User: The target is an archaeal BFN domain-containing protein.

Target sequence: MEKTEYVEGFEKVKIAGVFMSSLPEGASPVVFLENEEEKVLPIYIGAAEAFSIQTALEDMPYPRPLTHDLVLKILEGLDSSVEKVLIDDLNDGIFFARLIIRKNGGVFEFDARPSDSIALAVRCKAPVYVSTDVMEKASVGRDEYQIDGKSR

Starting minibinder sequence: GALPLSKALYEYLRALIDVAYRIHGGDEEGYAEFDRLAEEMKRQAARESPEALALAKMYINFFEDFLKQ

In silico complex, binder last:
């Protein structure tokens, strides 16, 4: 049993899955992040990011490396690692993420898309957090999206 | 609402990944098996919903691009 790190003002989430959302303008892929209270944060993403996240969740990397696989190999080659991902802002319907990288004793912070940050975090099993403020503004109950009962 | 892959579609996705590894490892018979599984996956997804079909096509499309490189 791993001990969850407490990050003040944030909630640890798991990646519940990649889904295809039904929108008036057409179907669009979405990743759901879920906290311990079964509140889910939907983040709309692109097709390439959806595929990258989905295959990482299945623990079945591509036969050839994807961009996210390459990024991790580069970080490893530079003695660096993904420490955590923070999704801490929502502005005009756009979510913002900070990718936290550890190198030696230093911690470095990069502005990144949530989709890329999630794709990296799943691959290296780094924790993902969403600010309480973002969860309060944008999360919904799991039942509101009708995502129950499906196998992962 | 949002629809995940059904259990049946997850099993197709896993089978496609396994075949892609066989092709990468030099099993040229894998191409025919990939095509068969991809068509079966699309047929199953179409029976479930237009959203399921869109997701299946999206994933199959990325597999095909990889296999052509």
């Amino acid at each position: 049993m791993e001990k969850t790190e407490y990050v003040e003002g944030f909630e640890k989430v798991k990646i519940a899955g990649v889904f295809m959302s039904s929108l008036p303008e057409g179907a669009s892929p979405v990743v759901f992040l879920e906290n311990e209270e079964e509140k889910v944060l939907p983040i709309y993403i692109g097709a390439a990011e959806a595929f990258s996240i989905q295959t990482a969740l299945e623990d079945m990397p591509y036969p050839r490396p994807l961009t996210h696989d390459l990024v991790l190999k580069i970080l490893e080659g530079l003695d660096s690692s993904v420490e955590k991902v923070l999704i801490d802002d929502l502005n005009d319907g756009i979510f913002f993420a900070r990718l936290i990288i550890r190198k030696n004793g230093g911690v470095f912070e990069f502005d990144a898309r949530p989709s890329d940050s999630i794709a990296l975090a799943v691959r290296c099993k780094a924790p993902v957090y969403v600010s309480t403020d973002v969860m309060e503004k944008a999360s919904v109950g799991r039942d509101e999206y009708q995502i129950d009962g499906k196998s992962r | 609402g949002a629809l995940p892959l059904s259990k049946a579609l997850y099993e197709y996705l896993r089978a496609l990944i396994d075949v892609a590894y066989r092709i990468h490892g030099g099993d040229e018979e894998g191409y025919a098996e990939f095509d068969r599984l991809a068509e079966e996956m699309k047929r199953q997804a179409a029976r479930e919903s237009p959203e399921a079909l869109a997701l299946a096509k999206m994933y199959i499309n990325f597999f095909e691009d990889f296999l052509k490189q």

Advisor: All structures and outcomes here are computed predictions, not laboratory measurements.

User: Does the binder mutation Ala20Arg gain or lose affinity?

Advisor: It loses predicted affinity. Ala20, in the binder's first helix, rests against target Pro63. Arginine may be too large there, but this candidate cannot be placed reliably on the target.

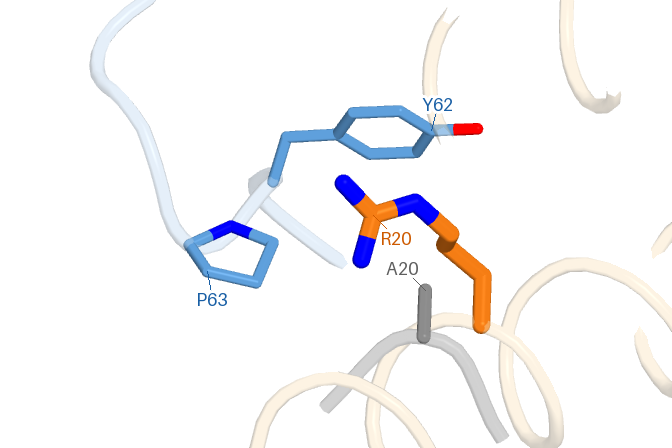
Ala20Arg near target Tyr62 and Pro63, with the old side chain gray, the new one orange and target residues blue. Each close-up shows one of several predicted models, with close polar atoms joined by dashes; the text counts only contacts that most of the models share.

User: Evaluate Arg14Glu: better, worse or equivalent?

Advisor: A worse binder, as modelled. Arg14 in helix 1 lies against target Met60. The candidate's pose is uncertain, though the reversed charge might repel nearby target Glu58.

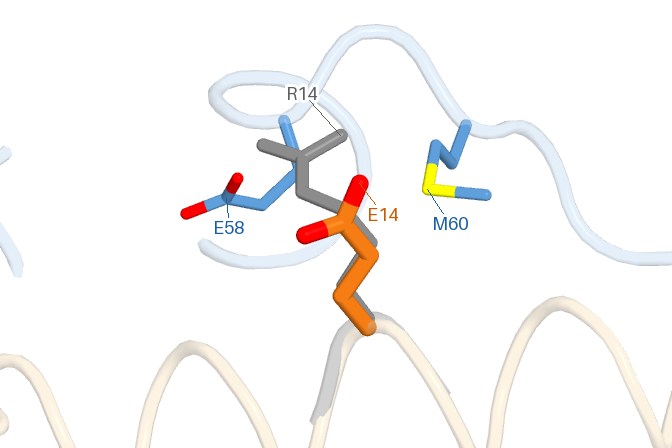
Arg14Glu overlaid on the parent's pose, with target Glu58 and Met60.

User: Does Leu5Gln improve complementarity?

Advisor: No, predicted binding worsens. Leu5, in the binder's opening loop, only grazes target Gln54. With no dependable pose for the candidate, contacts do not explain the loss.

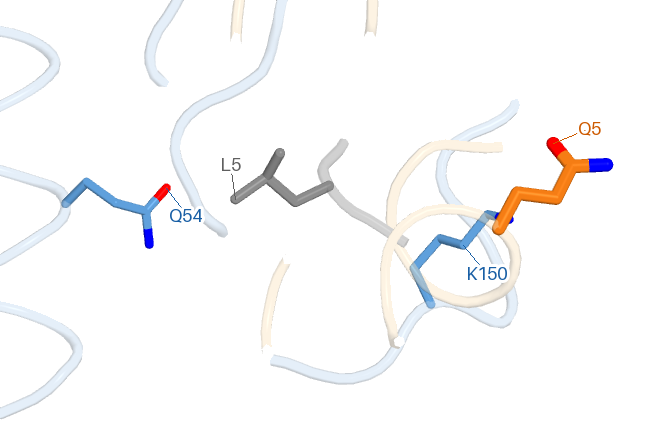
Leu5Gln overlaid on the parent's pose, with target Gln54 and Lys150.

User: How does Phe66Glu affect binding strength?

Advisor: Predicted strength increases greatly, and this candidate becomes the parent sequence. In helix 3, Phe66 touches target Tyr62, Arg64 and Leu66. Glutamate keeps the Tyr62 and Leu66 contacts, while binder Tyr59 gains one with target Ala50. An acid may suit the positive charge around Arg64, although no salt bridge appears.

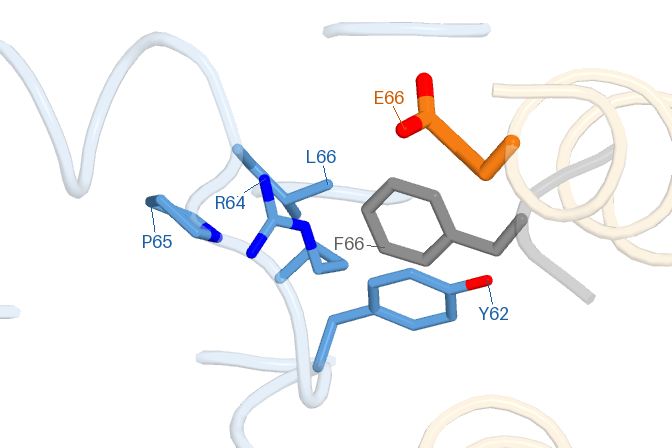
Phe66Glu beside target Tyr62, Arg64, Pro65 and Leu66.

User: Does Phe63Met gain or lose affinity against this parent sequence?

Advisor: It makes a large predicted gain and is carried forward. Both side chains reach from helix 3 to target Phe51 and Tyr62. Since the partners are unchanged, flexible methionine may simply fit against these aromatic residues more comfortably than a rigid ring does.

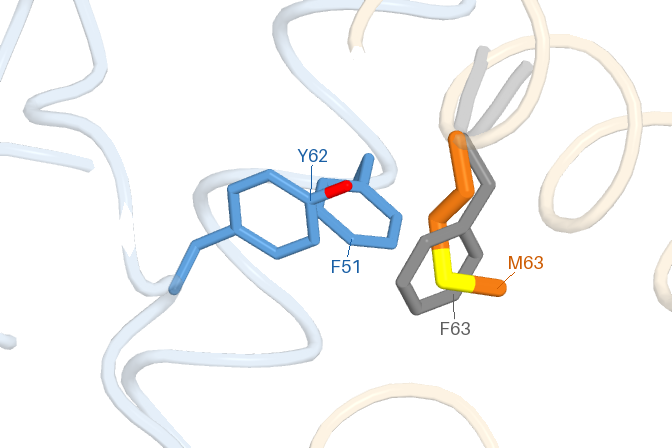
Phe63Met beside target Phe51 and Tyr62.

User: Is Phe62Tyr better, worse or equivalent?

Advisor: Equivalent in the prediction, so Phe62 stays. Either ring on helix 3 meets target Ala48, Phe51 and Leu66. Binder Glu66 gains a hydrogen bond to target Tyr62, without evident benefit.

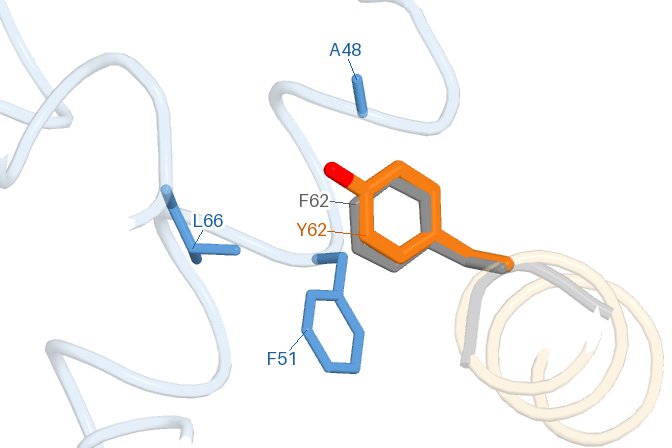
Phe62Tyr beside target Ala48, Phe51 and Leu66.

User: Does Tyr10Lys make the interface more complementary?

Advisor: Yes, predicted binding improves, and Lys10 joins the parent sequence. Tyr10 in helix 1 leans on target Glu58 and Met60. Lysine gives up Met60 but stays against Glu58 and forms a salt bridge with it. That charge pairing probably outweighs the lost packing.

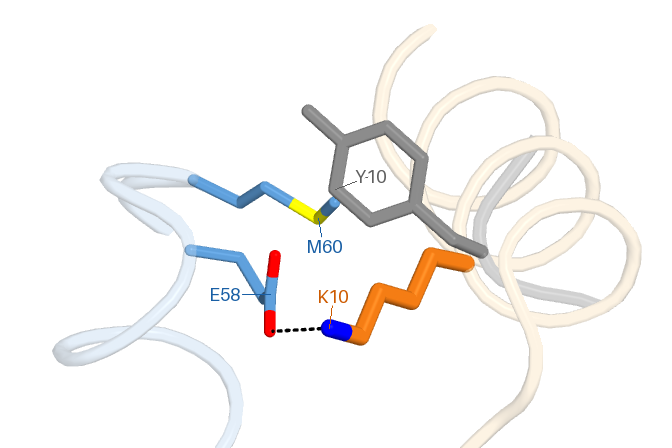
Tyr10Lys beside target Glu58 and Met60.

User: Identify the impact of Ala20Phe on binding strength.

Advisor: Predicted strength falls sharply. Phenylalanine touches target Tyr62 and Pro63, as alanine does, but binder His24 loses target Pro63 and binder Glu51 loses target Met20. Together with Ala20Arg, this suggests that bulk here keeps helix 1 from settling against the target loop.

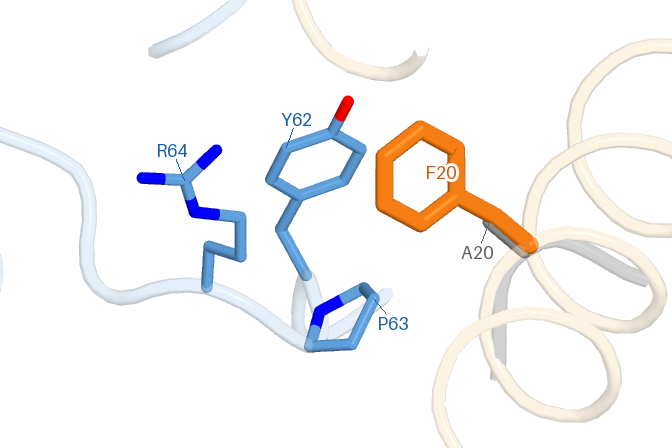
Ala20Phe beside target Tyr62, Pro63 and Arg64.

User: Does Ala2Val gain or lose affinity?

Advisor: Neither gain nor loss is predicted. Ala2 in the opening loop sits on target Phe19 and Phe32. Valine also reaches target Tyr145, but the extra contact brings no clear advantage, so alanine remains.

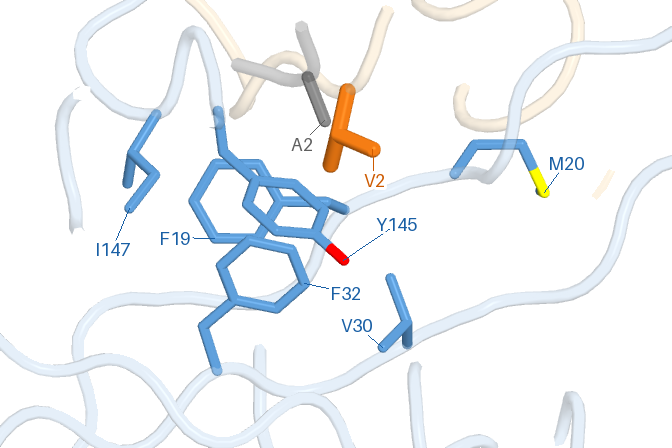
Ala2Val with target residues including Phe19, Phe32 and Tyr145.

User: Evaluate Phe62Val against the parent sequence.

Advisor: It is modelled as equivalent and is not kept. Phenylalanine contacts target Ala48, Phe51 and Leu66, whereas valine contacts Ala47 and Phe51. Binder Glu66 picks up target Leu66, and binder Arg14 loses a hydrogen bond to the backbone of target Glu58. The ring seems dispensable here.

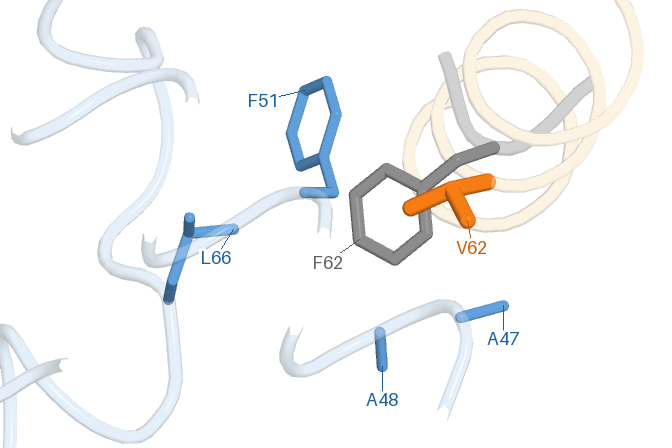
Phe62Val beside target Ala47, Ala48, Phe51 and Leu66.

User: Does Tyr21Phe improve the fit?

Advisor: No, predicted binding is unchanged, and Tyr21 stays. This helix 1 residue lies along target Pro61, Tyr62 and Pro63 and hydrogen-bonds to the Pro61 backbone. Phenylalanine loses only the bond, suggesting that the ring matters more than its hydroxyl.

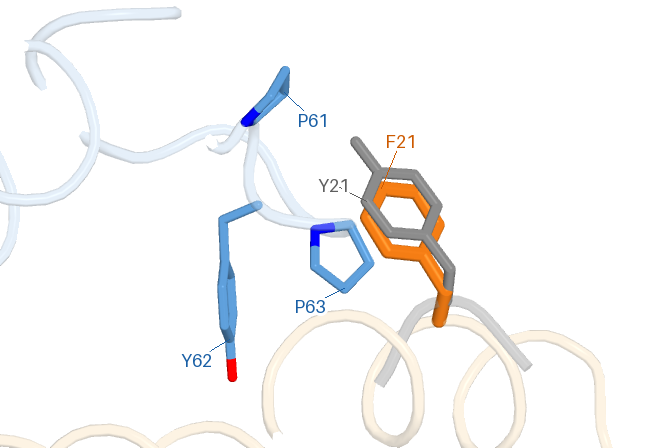
Tyr21Phe beside target Pro61, Tyr62 and Pro63.

User: What do Tyr21Val and Glu66Phe together do to binding strength?

Advisor: Predicted strength decreases greatly. Val21 retains only target Pro63, losing the other ring contacts and the hydrogen bond. Phe66 adds target Arg64 and Leu66 to the existing Tyr62 contact, while binder Ala20 loses target Pro63 and binder Phe62 loses target Leu66. Undoing the favorable Phe66Glu plausibly contributes, as may removing the ring at 21, but their shares cannot be separated.

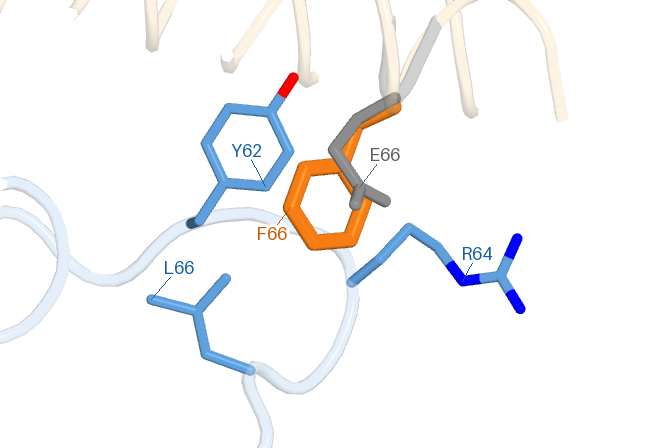
Glu66Phe beside target Tyr62, Arg64 and Leu66.

User: Does Phe62Tyr gain or lose affinity now that the parent sequence carries Lys10?

Advisor: Again neither, by prediction, so it is left out. Tyrosine keeps target Ala48 and Phe51 but lets go of Leu66, while binder Leu55 gains target Val18.

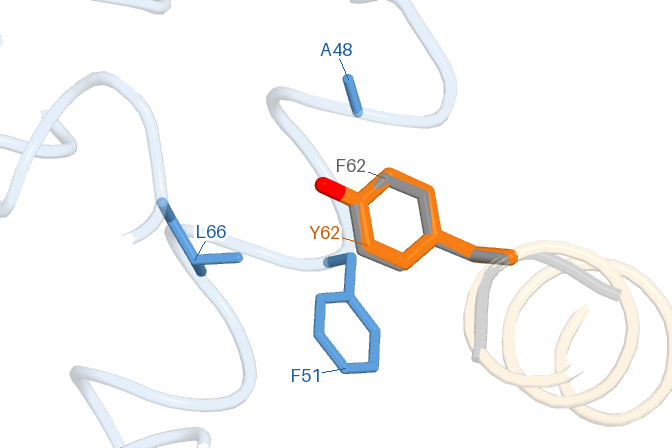
Phe62Tyr with target Ala48, Phe51 and Leu66.

User: Is Leu13Ile better, worse or equivalent?

Advisor: The predicted binder is worse. Both isomers reach from helix 1 to target Met60, so the contacts leave this unexplained. Isoleucine branches closer to the backbone, which may suit the helix or the local packing less well.

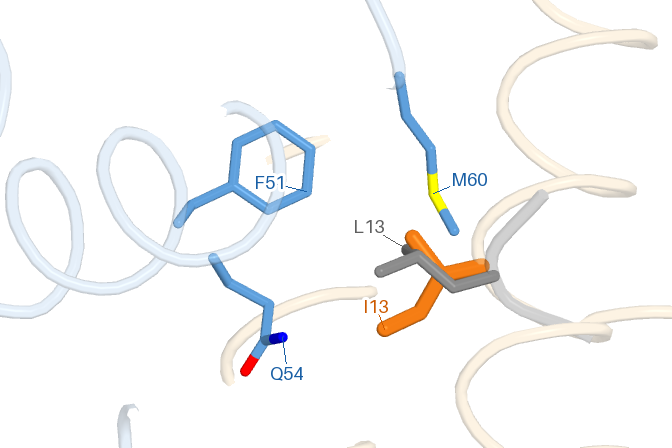
Leu13Ile beside target Phe51, Gln54 and Met60.

User: Does Ala2Pro improve complementarity?

Advisor: No, modelled binding is unchanged, and Ala2 stays. Proline trades alanine's packing against target Phe19 and Phe32 for glancing contact with Phe19 and Ile147. As with valine, this loop position appears tolerant.

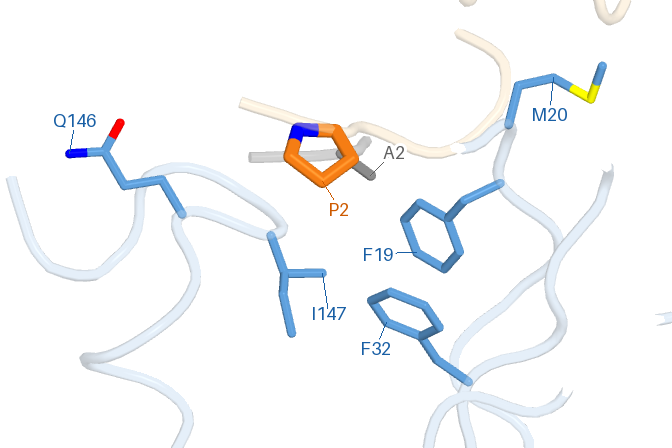
Ala2Pro with target residues including Phe19, Phe32 and Ile147.

User: Identify the impact of Phe62Trp.

Advisor: Predicted binding strength is unaffected, so the parent sequence stands. Tryptophan keeps target Ala48, Phe51 and Leu66 and adds target Tyr62, while binder Leu55 gains target Val18. Covering more surface here apparently earns nothing.

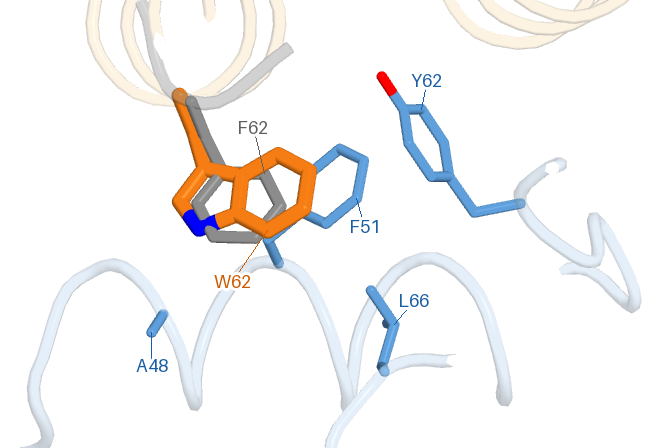
Phe62Trp beside target Ala48, Phe51, Tyr62 and Leu66.

User: Does the candidate with Ile17Gln and Glu66Gly gain or lose affinity?

Advisor: It loses a great deal of predicted affinity. Ile17 in helix 1 contacts target Met60 and Tyr62, and glutamine keeps only the latter. Gly66 hardly reaches that tyrosine, against which Glu66 rests, and binder Ala20 loses it too. Reduced hydrophobic packing and a helix loosened by glycine could both contribute, but neither mutation is assessed alone.

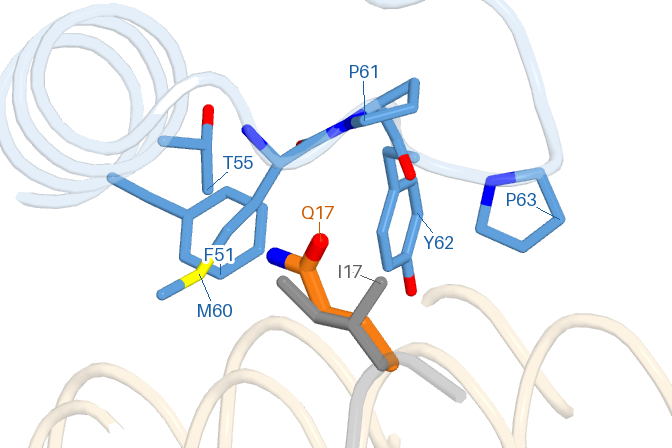
Ile17Gln with target residues including Met60 and Tyr62.

User: Evaluate Lys10His: better, worse or equivalent?

Advisor: Worse, as predicted. Histidine still touches target Glu58, but a hydrogen bond replaces the salt bridge, and binder Arg14 loses its bond to that residue's backbone. Histidine is mostly uncharged at neutral pH, so this result, like the comparison with tyrosine, suggests that positive charge helps here.

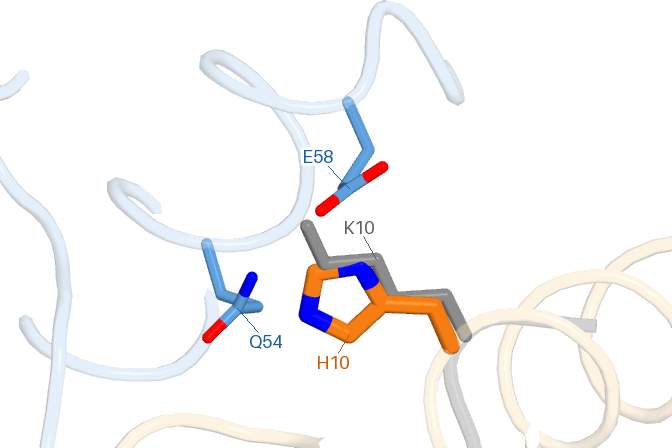
Lys10His beside target Gln54 and Glu58.

User: Do Leu3Val and Phe62Val together improve complementarity?

Advisor: Yes, predicted binding improves, and both are kept. In the opening loop, Leu3 touches target Ile147, whereas Val3 forms a backbone-to-backbone hydrogen bond with target Met20. Binder Ala2 also gains target Ser21. Val62 keeps target Phe51 and exchanges Ala48 and Leu66 for Ala47.

Phe62Val alone is neutral on the same parent sequence, which points to Leu3Val, by itself or in combination. Valine may favor an extended backbone beside the target strand, although leucine makes the same bond in the starting design.

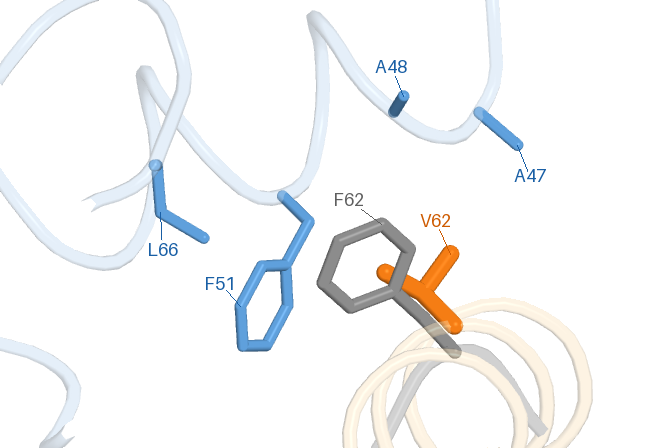
Phe62Val with target Ala47, Ala48, Phe51 and Leu66.

User: Which candidate ranks best overall, and what does this target want from a binder?

Advisor: The best carries Leu3Val, Tyr10Lys, Phe62Val, Phe63Met and Phe66Glu. It has a confidently modelled interface and is predicted to bind far better than the start.

Its sequence: GAVPLSKALKEYLRALIDVAYRIHGGDEEGYAEFDRLAEEMKRQAARESPEALALAKMYINVMEDELKQ

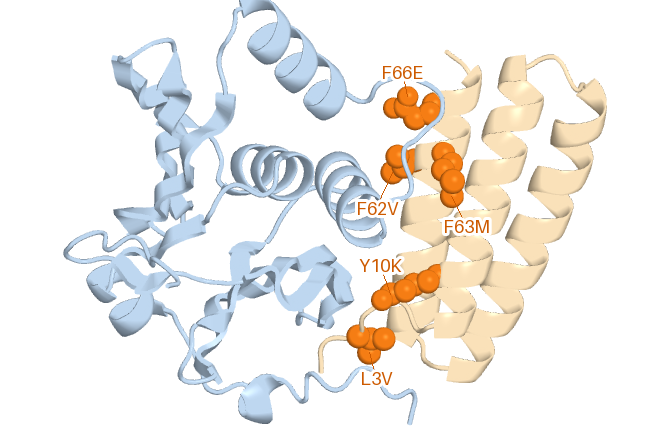
The final complex, with the target pale blue, the binder pale orange and side chains that differ from the start as orange spheres.

In helix 3, the predictions most strongly favor flexible Met63 against target Phe51 and Tyr62, and acidic Glu66 against target Tyr62 and Leu66, each over phenylalanine. Binder position 62 accepts valine or an aromatic ring, all of which touch target Phe51.

In helix 1, they favor a positive Lys10 for target Glu58, and close packing along the target loop from Met60 to Pro63. That means Leu13, Arg14, a small Ala20, and probably a hydrophobic Ile17 and a ring at 21. In the opening loop, they favor Leu5 and, alongside Val62, a Val3 whose backbone pairs with target Met20, while position 2 is permissive.

They argue against bulk at binder position 20, glutamate at 14, histidine at 10, isoleucine at 13 and glutamine at 5, and against pairing Val21 with Phe66 or Gln17 with Gly66.